The target was endoribonuclease YbeY from Betaproteobacteria.

Target sequence: MNPELSLSVQYGVAEPRLPRWRLRRWAQRALDGAARDGLAECARAELSLRLVGQAEGRRLNHAYRERDYATNVLTFEYGTDPLGTARGDIVICVPVLAREAREQGKTLLDHAAHLTVHGVLHALGYDHIKARDARRMEALETAILTGMRIADPYA

Starting nanobody, numbered sequentially along the chain: ELQLVESGGGLVQAGGSLTVSCAASGSTFRSYTMGWSRQAPGKERELVAEIEQYGTTYYADTVKGRFTISRDNAKNTLYLQMNSLKPEDTAMYYCAADEHPIRVNILIRYWGQGTQVTVSG

In silico complex, binder last:
Amino acid sequence: MNPELSLSVQYGVAEPRLPRWRLRRWAQRALDGAARDGLAECARAELSLRLVGQAEGRRLNHAYRERDYATNVLTFEYGTDPLGTARGDIVICVPVLAREAREQGKTLLDHAAHLTVHGVLHALGYDHIKARDARRMEALETAILTGMRIADPYA
Amino acid sequence: ELQLVESGGGLVQAGGSLTVSCAASGSTFRSYTMGWSRQAPGKERELVAEIEQYGTTYYADTVKGRFTISRDNAKNTLYLQMNSLKPEDTAMYYCAADEHPIRVNILIRYWGQGTQVTVSG
């Protein structure tokens, strides 16, 4: 049984290579993977994904992490309500994503897919605080991405 | 849990150079954004430099061009190369690790115990 995804995509900057349908596909695959893994105990997820530029990315990272620079992804986990709906917000900074992809020799699409999947899993409560949890999350990310024919980001 | 141990601090003359290191154990080092912060006596701790999982670096304006942060994921080690040191750089230098991607409503940051850098002259 596949959980239901409601995804709101907001464009703080234009990025034609990341249309709403592509981001939704990646997020749905992450949610489906989390459901099969069994950690996410939700029937549905209500998520937002905002694409931001350098200035907004810097401002948000400063406001919420006290770091005066733009980071690649910020994730807000709000938990699962009594009706079984998990909620979270994800912010991806496009200039940082593009720089990282270039520096790693990856396509922008492959790196964006990884960051989207990773952000969704964090919004659903996955973490890597303990080694066991880190291995579980990374294995799940790899399975989701390789199922979409995207290279293992942890190889 | 991730554990961080700094080393390499010491006394150095103004204009000199020093490298501090941070050894990480107990978790997946590559998964963290790693950084250096410093605290001089009577002052608040301030961020000096960070290096994210995929190599993106950030430097405080006061150290740009003089300090270089790097990481060696095979050795689980973080480095800070400090050149052209000034008396104002005198501080306890702390290694820090943030979970990646960073969850802002659950901010988890690990700290080492620090290594003292003293710049004379």
């Amino acid at each position: 049984m596949n959980p239901e995804l409601s995804l709101s995509v907001q464009y703080g900057v234009a990025e034609p290579r990341l249309p709403r349908w592509r981001l939704r596909r990646w997020a749905q695959r992450a949610l489906d993977g989390a459901a099969r893994d069994g950690l996410a105990e939700c029937a549905r997820a209500e998520l937002s994904l905002r694409l931001v530029g350098q200035a907004e990315g810097r401002r948000l990272n400063h406001a919420y992490r006290e770091r005066d620079y733009a980071t690649n992804v910020l994730t807000f986990e709000y938990g699962t309500d009594p009706l079984g709906t998990a909620r979270g917000d994800i912010v991806i900074c496009v200039p940082v994503l593009a720089r990282e992809a270039r520096e790693q020799g990856k396509t922008l699409l492959d790196h964006a897919a990884h960051l989207t999947v990773h952000g969704v899993l964090h919004a659903l409560g996955y973490d890597h605080i303990k080694a066991r949890d880190a291995r579980r999350m990374e294995a799940l990310e790899t399975a989701i991405l390789t199922g979409m024919r995207i290279a293992d980001p942890y190889a | 849990e991730l554990q961080l141990v700094e080393s390499g601090g010491g006394l150095v003359q103004a204009g000199g150079s020093l490298t501090v290191s941070c050894a990480a154990s107990g978790s997946t080092f590559r998964s963290y954004t790693m950084g250096w912060s410093r605290q001089a006596p009577g002052k608040e701790r301030e961020l000096v430099a960070e290096i994210e999982q995929y190599g993106t670096t950030y430097y405080a304006d006061t150290v740009k061009g003089r300090f270089t942060i790097s990481r060696d994921n095979a050795k689980n080690t973080l480095y800070l190369q400090m050149n052209s040191l000034k008396p104002e750089d005198t501080a306890m230098y702390y290694c820090a690790a943030d979970e990646h991607p960073i969850r802002v409503n659950i901010l988890i940051r690990y700290w080492g115990q620090g290594t003292q850098v003293t710049v004379s002259g």

All structures and changes in binding came from a computational model of the interface, and none was measured.

## Round 1: Position 31

The edit S31→Y replaced a CDR1 serine that lay against target H128 and hydrogen-bonded to target E138. On this edit, predicted binding improved, and the variant became the parent, the design on which further edits were made.

The tyrosine kept both contacts and also reached target A134 and Y154. Its ring probably covered more surface while its hydroxyl preserved the polar link.

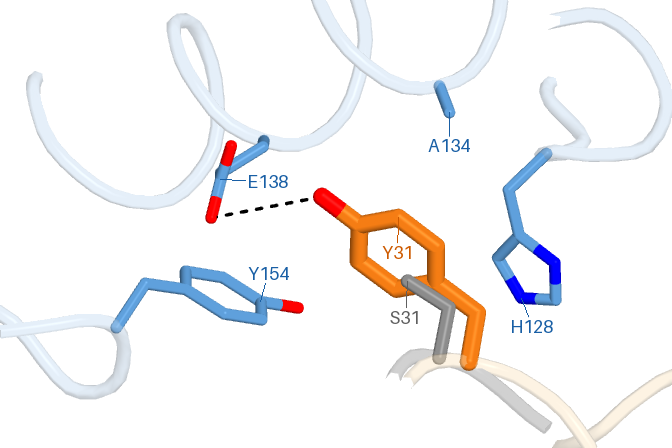
S31→Y, with the old side chain in gray, the new one in orange, and target H128, A134, E138 and Y154 in blue. Here and below, any dashes link polar atoms that lie close in one sampled model; the text goes by what most predictions agree on, which may be fewer bonds.

## Round 2: Position 50

E50→Y replaced a CDR2 glutamate that formed a salt bridge with target R67 and a hydrogen bond with target Y69. When it was introduced, the model showed far looser binding, and the parent stood.

The tyrosine touched both residues and hydrogen-bonded to target R67, but the salt bridge was gone. A neutral ring was apparently a poor substitute for an acid beside this arginine.

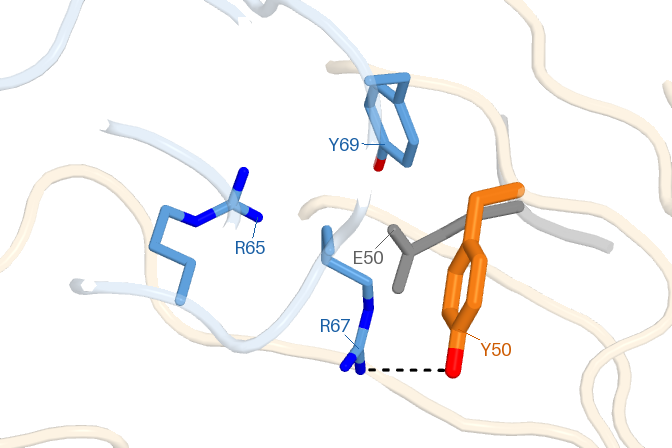
E50→Y with target R65, R67 and Y69.

## Round 3: Position 102

I102→F altered a CDR3 residue that rested on target R65 and L74 and paired its backbone with that of target T75. The variant's affinity was estimated to be close to that of the parent, which was retained.

The phenylalanine lost the packing but kept the backbone pairing, suggesting that the main chain mattered more here.

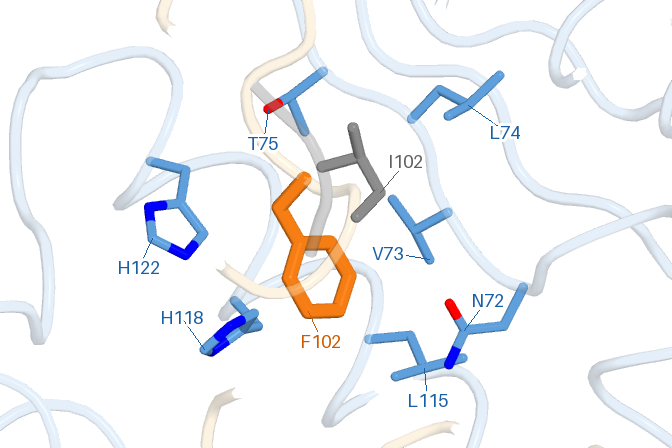
I102→F with target residues including L74, T75, H118 and H122.

## Round 4: Positions 33, 101 and 108

Before T33→L/P101→Y/I108→Y, the threonine grazed target R65 and Y69, the proline sat against target V73, H118 and H122, and the isoleucine met target I129. With these edits, predicted binding suffered badly, and none was kept.

The variant could not be placed reliably on the target. Crowding by the larger side chains was possible, but no single edit could be blamed.

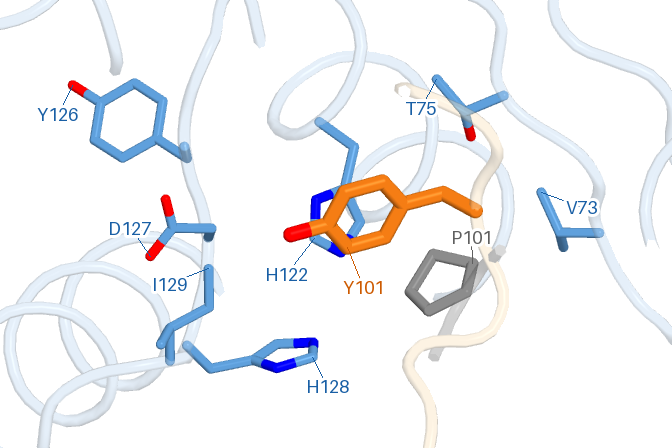
P101→Y, with the variant laid onto the parent's pose, near target V73, T75, H122 and H128.

## Round 5: Positions 31, 33 and 58

Y31→K/T33→I/Y58→N changed the same threonine and two tyrosines: binder Y31, which contacted target H128, A134, E138 and Y154, and binder Y58, which leaned on target Y69. Introducing the set gave much looser modelled binding, and it was dropped.

No dependable bound structure emerged. The loss of two aromatic contacts was a plausible but unconfirmed cause.

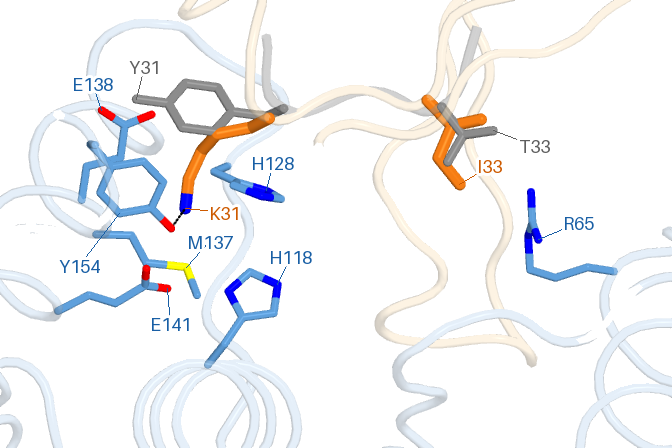
Y31→K/T33→I with target residues including R65, H128, E138 and Y154.

## Round 6: Position 32

Y32→N replaced a tyrosine that only brushed target H128 and I129. The estimated affinity was about that of the parent, which stayed in place.

The asparagine remained in faint contact with target H128. In this parent, the ring seemed to contribute little.

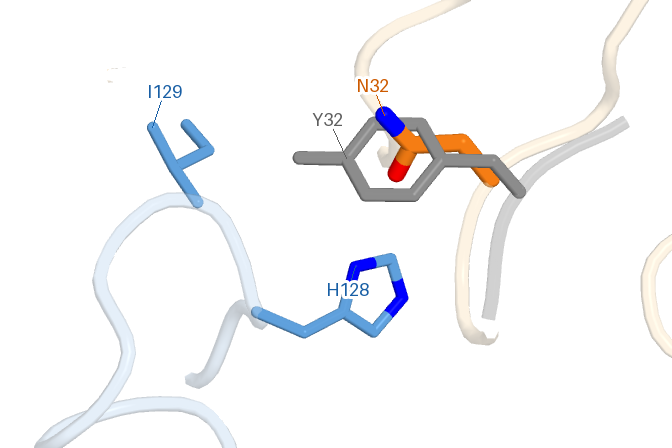
Y32→N with target H128 and I129.

## Round 7: Positions 52, 54 and 100

E52→I/Y54→F/H100→Q spanned two loops. Binder E52 bonded to target R65, Y69 and T71 but lay near the like charge of target E100. Binder Y54 contacted target E100, Q104, H111 and H114, while binder H100 hydrogen-bonded to target N72 and, through its backbone, H128. With this combination, predicted binding improved, and all three edits were carried forward.

The isoleucine rested on target Y69 and T71, the phenylalanine settled against target H114, L115, H118 and Y154, and the glutamine made only glancing contacts. Relief of charge repulsion and a better seat for the ring without its hydroxyl may both have helped, though neither was tested alone.

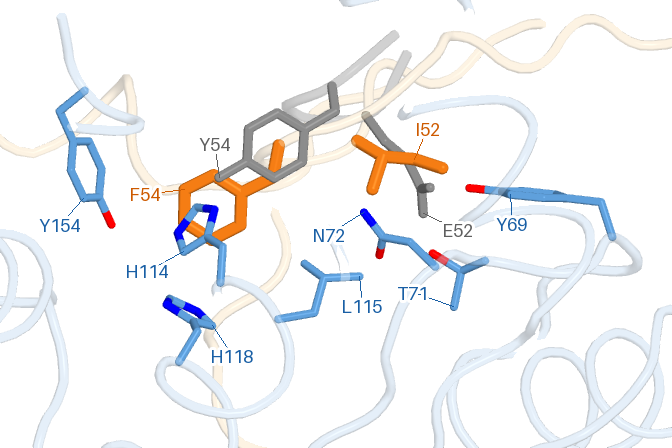
E52→I/Y54→F with target residues including Y69, T71, H114, L115, H118 and Y154.

## Round 8: Positions 100, 105 and 109

Q100→G/N105→G/R109→T shortened three CDR3 side chains. The glutamine had skimmed the target and the asparagine had touched target Y64. The arginine, though near target R65 and R67, had formed a salt bridge with target E66 and a hydrogen bond to the R65 backbone. Once the edits were made, the model showed far looser binding, and the parent was kept.

Binder G105 and T109 held no lasting contact, and G100 only grazed target H128. Losing the arginine's bonds or making the loop too flexible could have accounted for the drop.

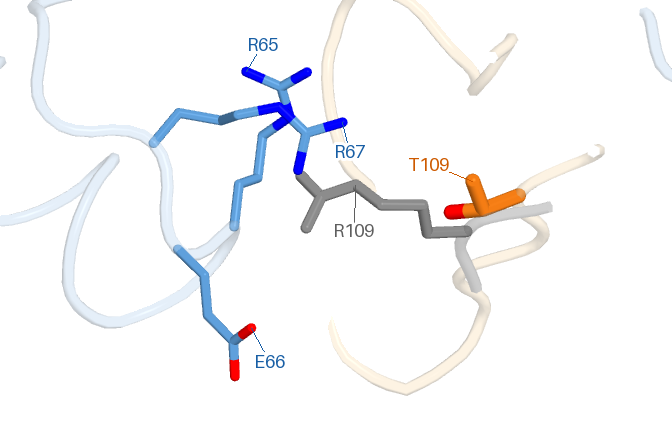
R109→T with target R65, E66 and R67.

## Round 9: Position 32

Y32→I replaced a tyrosine that, in this parent, lightly touched target I129. The variant's affinity was estimated to be lower than the parent's, and it was set aside.

The isoleucine pressed against target H128, while binder T28 lost its contacts with target H128, I129 and K130. Since asparagine had been tolerated earlier, the likelier cause was a β-branched side chain shifting CDR1, rather than loss of the ring.

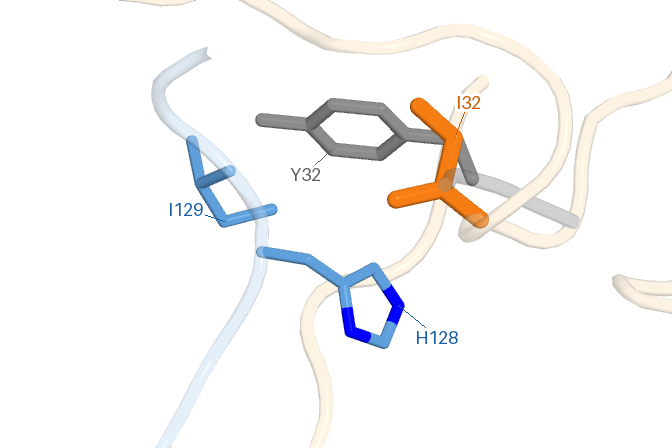
Y32→I with target H128 and I129.

## Round 10: Positions 34, 53, 56 and 100

Before M34→V/Q53→E/T56→S/Q100→G, binder M34 had no stable target contact and Q100 only marginal ones. The backbones of binder Q53 and T56 bonded to target N72 and E100, respectively. On these edits, computed binding improved, and the variant became the parent.

Both backbone bonds survived. The glutamate added a hydrogen bond to target H118, and the serine added bonds to target R99 and E103, which together may have supplied the gain. Q100→G had also appeared in round 8, so that glycine was not invariably damaging.

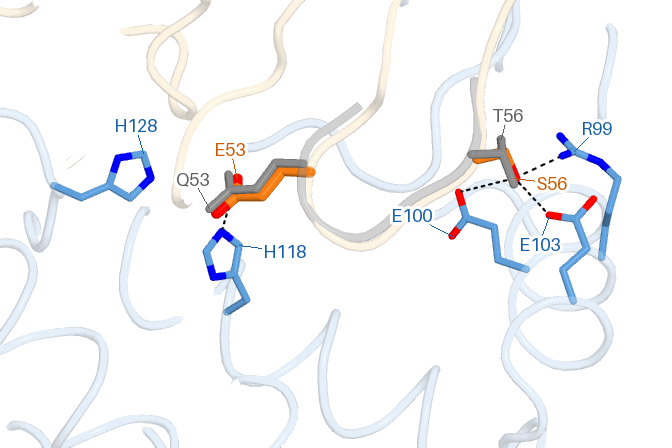
Q53→E/T56→S with target R99, E100, E103, H118 and H128.

## Round 11: Position 103

R103→F removed a CDR3 arginine that formed salt bridges with target E77 and D127. Its introduction led to looser predicted binding, and the arginine stayed.

The phenylalanine merely skimmed target T75, E77 and H122, apparently offering too little packing to replace the charge pairing.

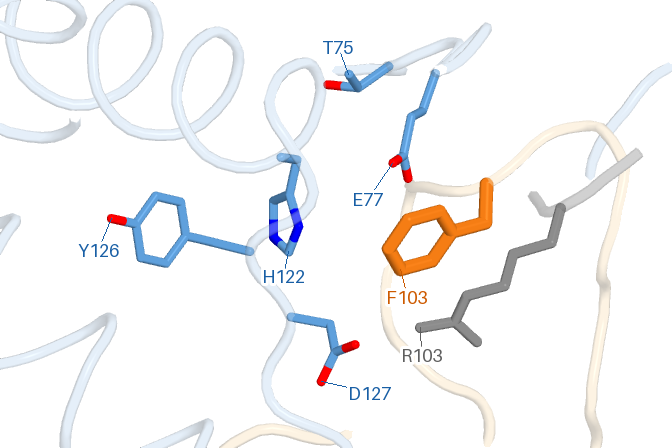
R103→F, with the parent laid onto the variant's pose, near target T75, E77, H122 and D127.

## Round 12: Positions 31, 105 and 110

Y31→G/N105→D/Y110→F removed the ring lying on target H128, A134, E138 and Y154, and changed two residues in faint contact with target Y64 and I129. Affinity was estimated to fall below the parent's, and the edits were discarded.

The glycine scarcely reached target H128 and E138, and the other two residues made no persistent contact. Binder Y31 was the most evident loss, although its effect was not isolated.

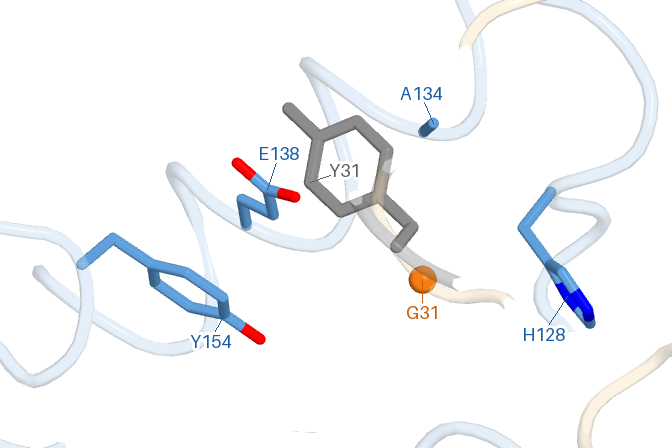
Y31→G with target H128, A134, E138 and Y154.

## Round 13: Positions 27, 31, 56 and 109

S27→P/Y31→I/S56→D/R109→V removed that ring again. Among the other residues, binder S27 grazed target A131, binder S56 hydrogen-bonded to target R99, E100 and E103, and binder R109 paired with target E66. With this set, predicted binding suffered severely, and the parent stood.

The isoleucine missed target E138 and Y154, and the valine lost touch with the target. The aspartate gained a salt bridge to target R99 but sat near the acidic E100 and E103. Lost contacts and repulsion probably acted together.

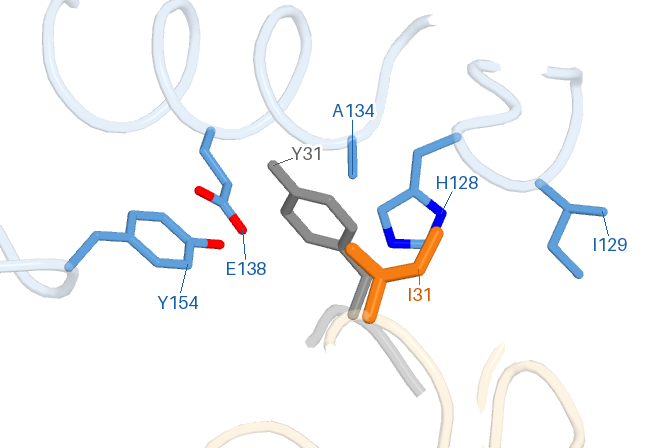
Y31→I with target H128, I129, A134, E138 and Y154.

## Round 14: Positions 31, 32 and 58

Y31→A/Y32→M/Y58→F replaced three tyrosines. The first covered target H128, A134, E138 and Y154, the second now hydrogen-bonded to the target H128 backbone, and the third lay on target Y69. When the edits were introduced, modelled binding was far looser, and none was adopted.

The alanine retained only target H128, the methionine lost the hydrogen bond, and the phenylalanine still met target Y69. This pointed tentatively to the two CDR1 edits.

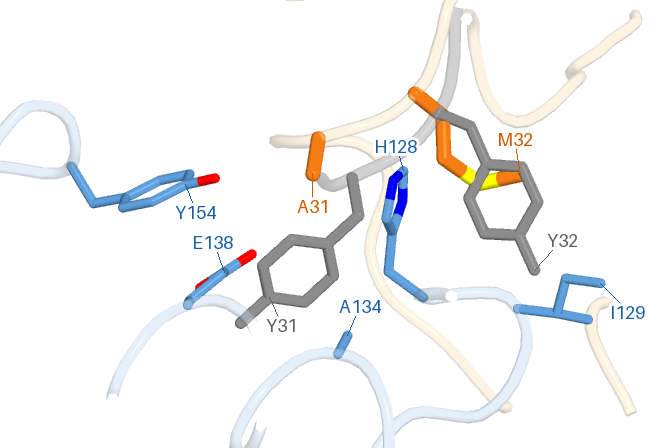
Y31→A/Y32→M with target H128, I129, A134, E138 and Y154.

## Round 15: Position 101

P101→V replaced a CDR3 proline seated against target T75 and H122. The variant's affinity was estimated to be higher than the parent's, and it became the new parent.

The valine kept the same partners, while neighbouring binder G100 gained a backbone-to-backbone hydrogen bond with target T75. Removing the proline's constraint probably let the loop align better with this target strand.

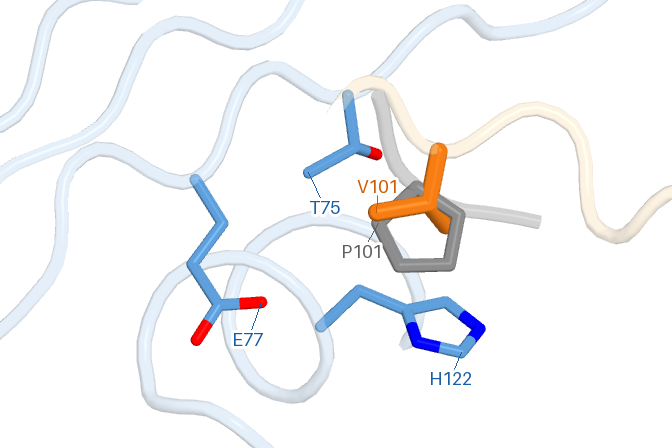
P101→V with target T75, E77 and H122.

## Round 16: Position 52

I52→R put a positive charge where isoleucine had touched target Y69. On this edit, predicted binding was essentially unaffected, and the isoleucine was retained.

The arginine formed a salt bridge with target E100 but approached target R99 and gave up the packing on Y69. Gains and losses appeared to cancel.

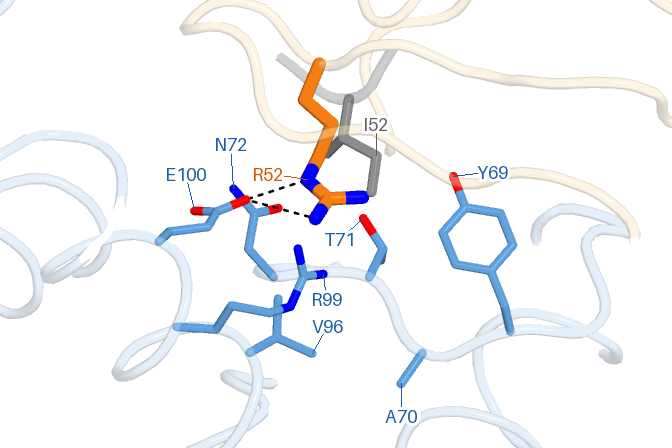
I52→R with target residues including Y69, T71, R99 and E100.

## Round 17: Positions 32, 50, 58 and 98

Before Y32→T/E50→D/Y58→R/D98→R, the tyrosines contacted target H128 and Y69, respectively. Both acids formed salt bridges with target R65, and binder E50 also bonded to target R67 and Y69. Introducing the edits gave much looser predicted binding, and the parent was kept.

The model found no trustworthy pose, so there were no new contacts to explain the result. Adding positive charge near the target's arginines was one possible cause.

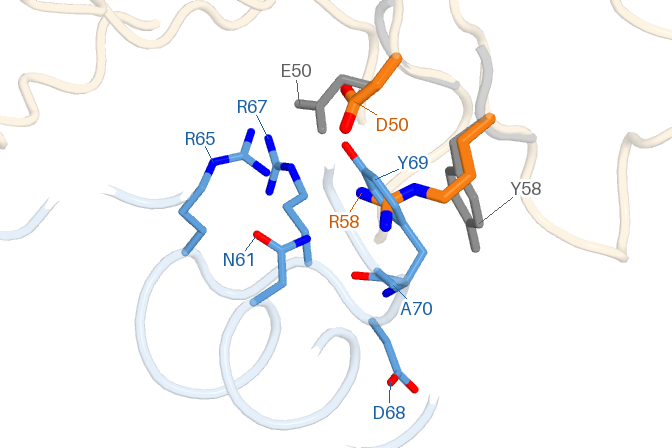
E50→D/Y58→R, with the variant laid onto the parent's pose, near target R65, R67, D68 and Y69.

## The resulting design

The best design came from round 15 and was predicted to bind far better than the starting nanobody. It carried S31→Y/M34→V/E52→I/Q53→E/Y54→F/T56→S/H100→G/P101→V.

Final sequence: ELQLVESGGGLVQAGGSLTVSCAASGSTFRYYTVGWSRQAPGKERELVAEIIEFGSTYYADTVKGRFTISRDNAKNTLYLQMNSLKPEDTAMYYCAADEGVIRVNILIRYWGQGTQVTVSG

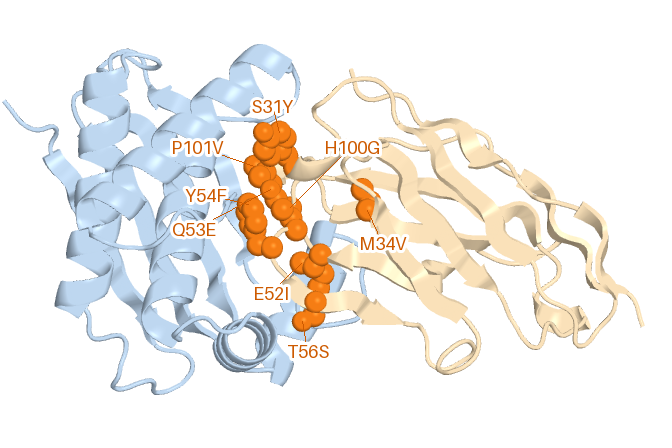
The final complex, with the target in pale blue, the binder in pale orange, and side chains that differ from the start as orange spheres.

## What the target asked of a binder

The predictions favored aromatic rings against the target's helices. Tyrosine at binder position 31 combined packing on target H128, A134 and Y154 with a hydrogen bond to E138, and every set of edits that removed it fared worse. Binder F54 covered target H114, L115 and H118, with a small hydrogen-bonding serine nearby at 56, although both arrived alongside other edits.

Along the target strand at T75 and E77, the predictions favored a CDR3 able to pair through its backbone, as binder residues 100, 102 and 104 did. Valine served better than proline at 101, while 102 accepted isoleucine or phenylalanine.

The favored charges complemented the target's: acids at binder 50 and 98 facing the target's R65 and R67 patch, and arginines at binder 103 and 109 facing target E77 and E66, respectively. Single edits supported this only at 50 and 103. Binder position 52, near target charges of both signs, did as well with isoleucine as with arginine.

The predictions argued against trading those salt bridges for aromatic bulk and against isoleucine at binder 32. On the weaker evidence of combined edits, they also disfavored an acid at binder 56 and added positive charge at 58 and 98.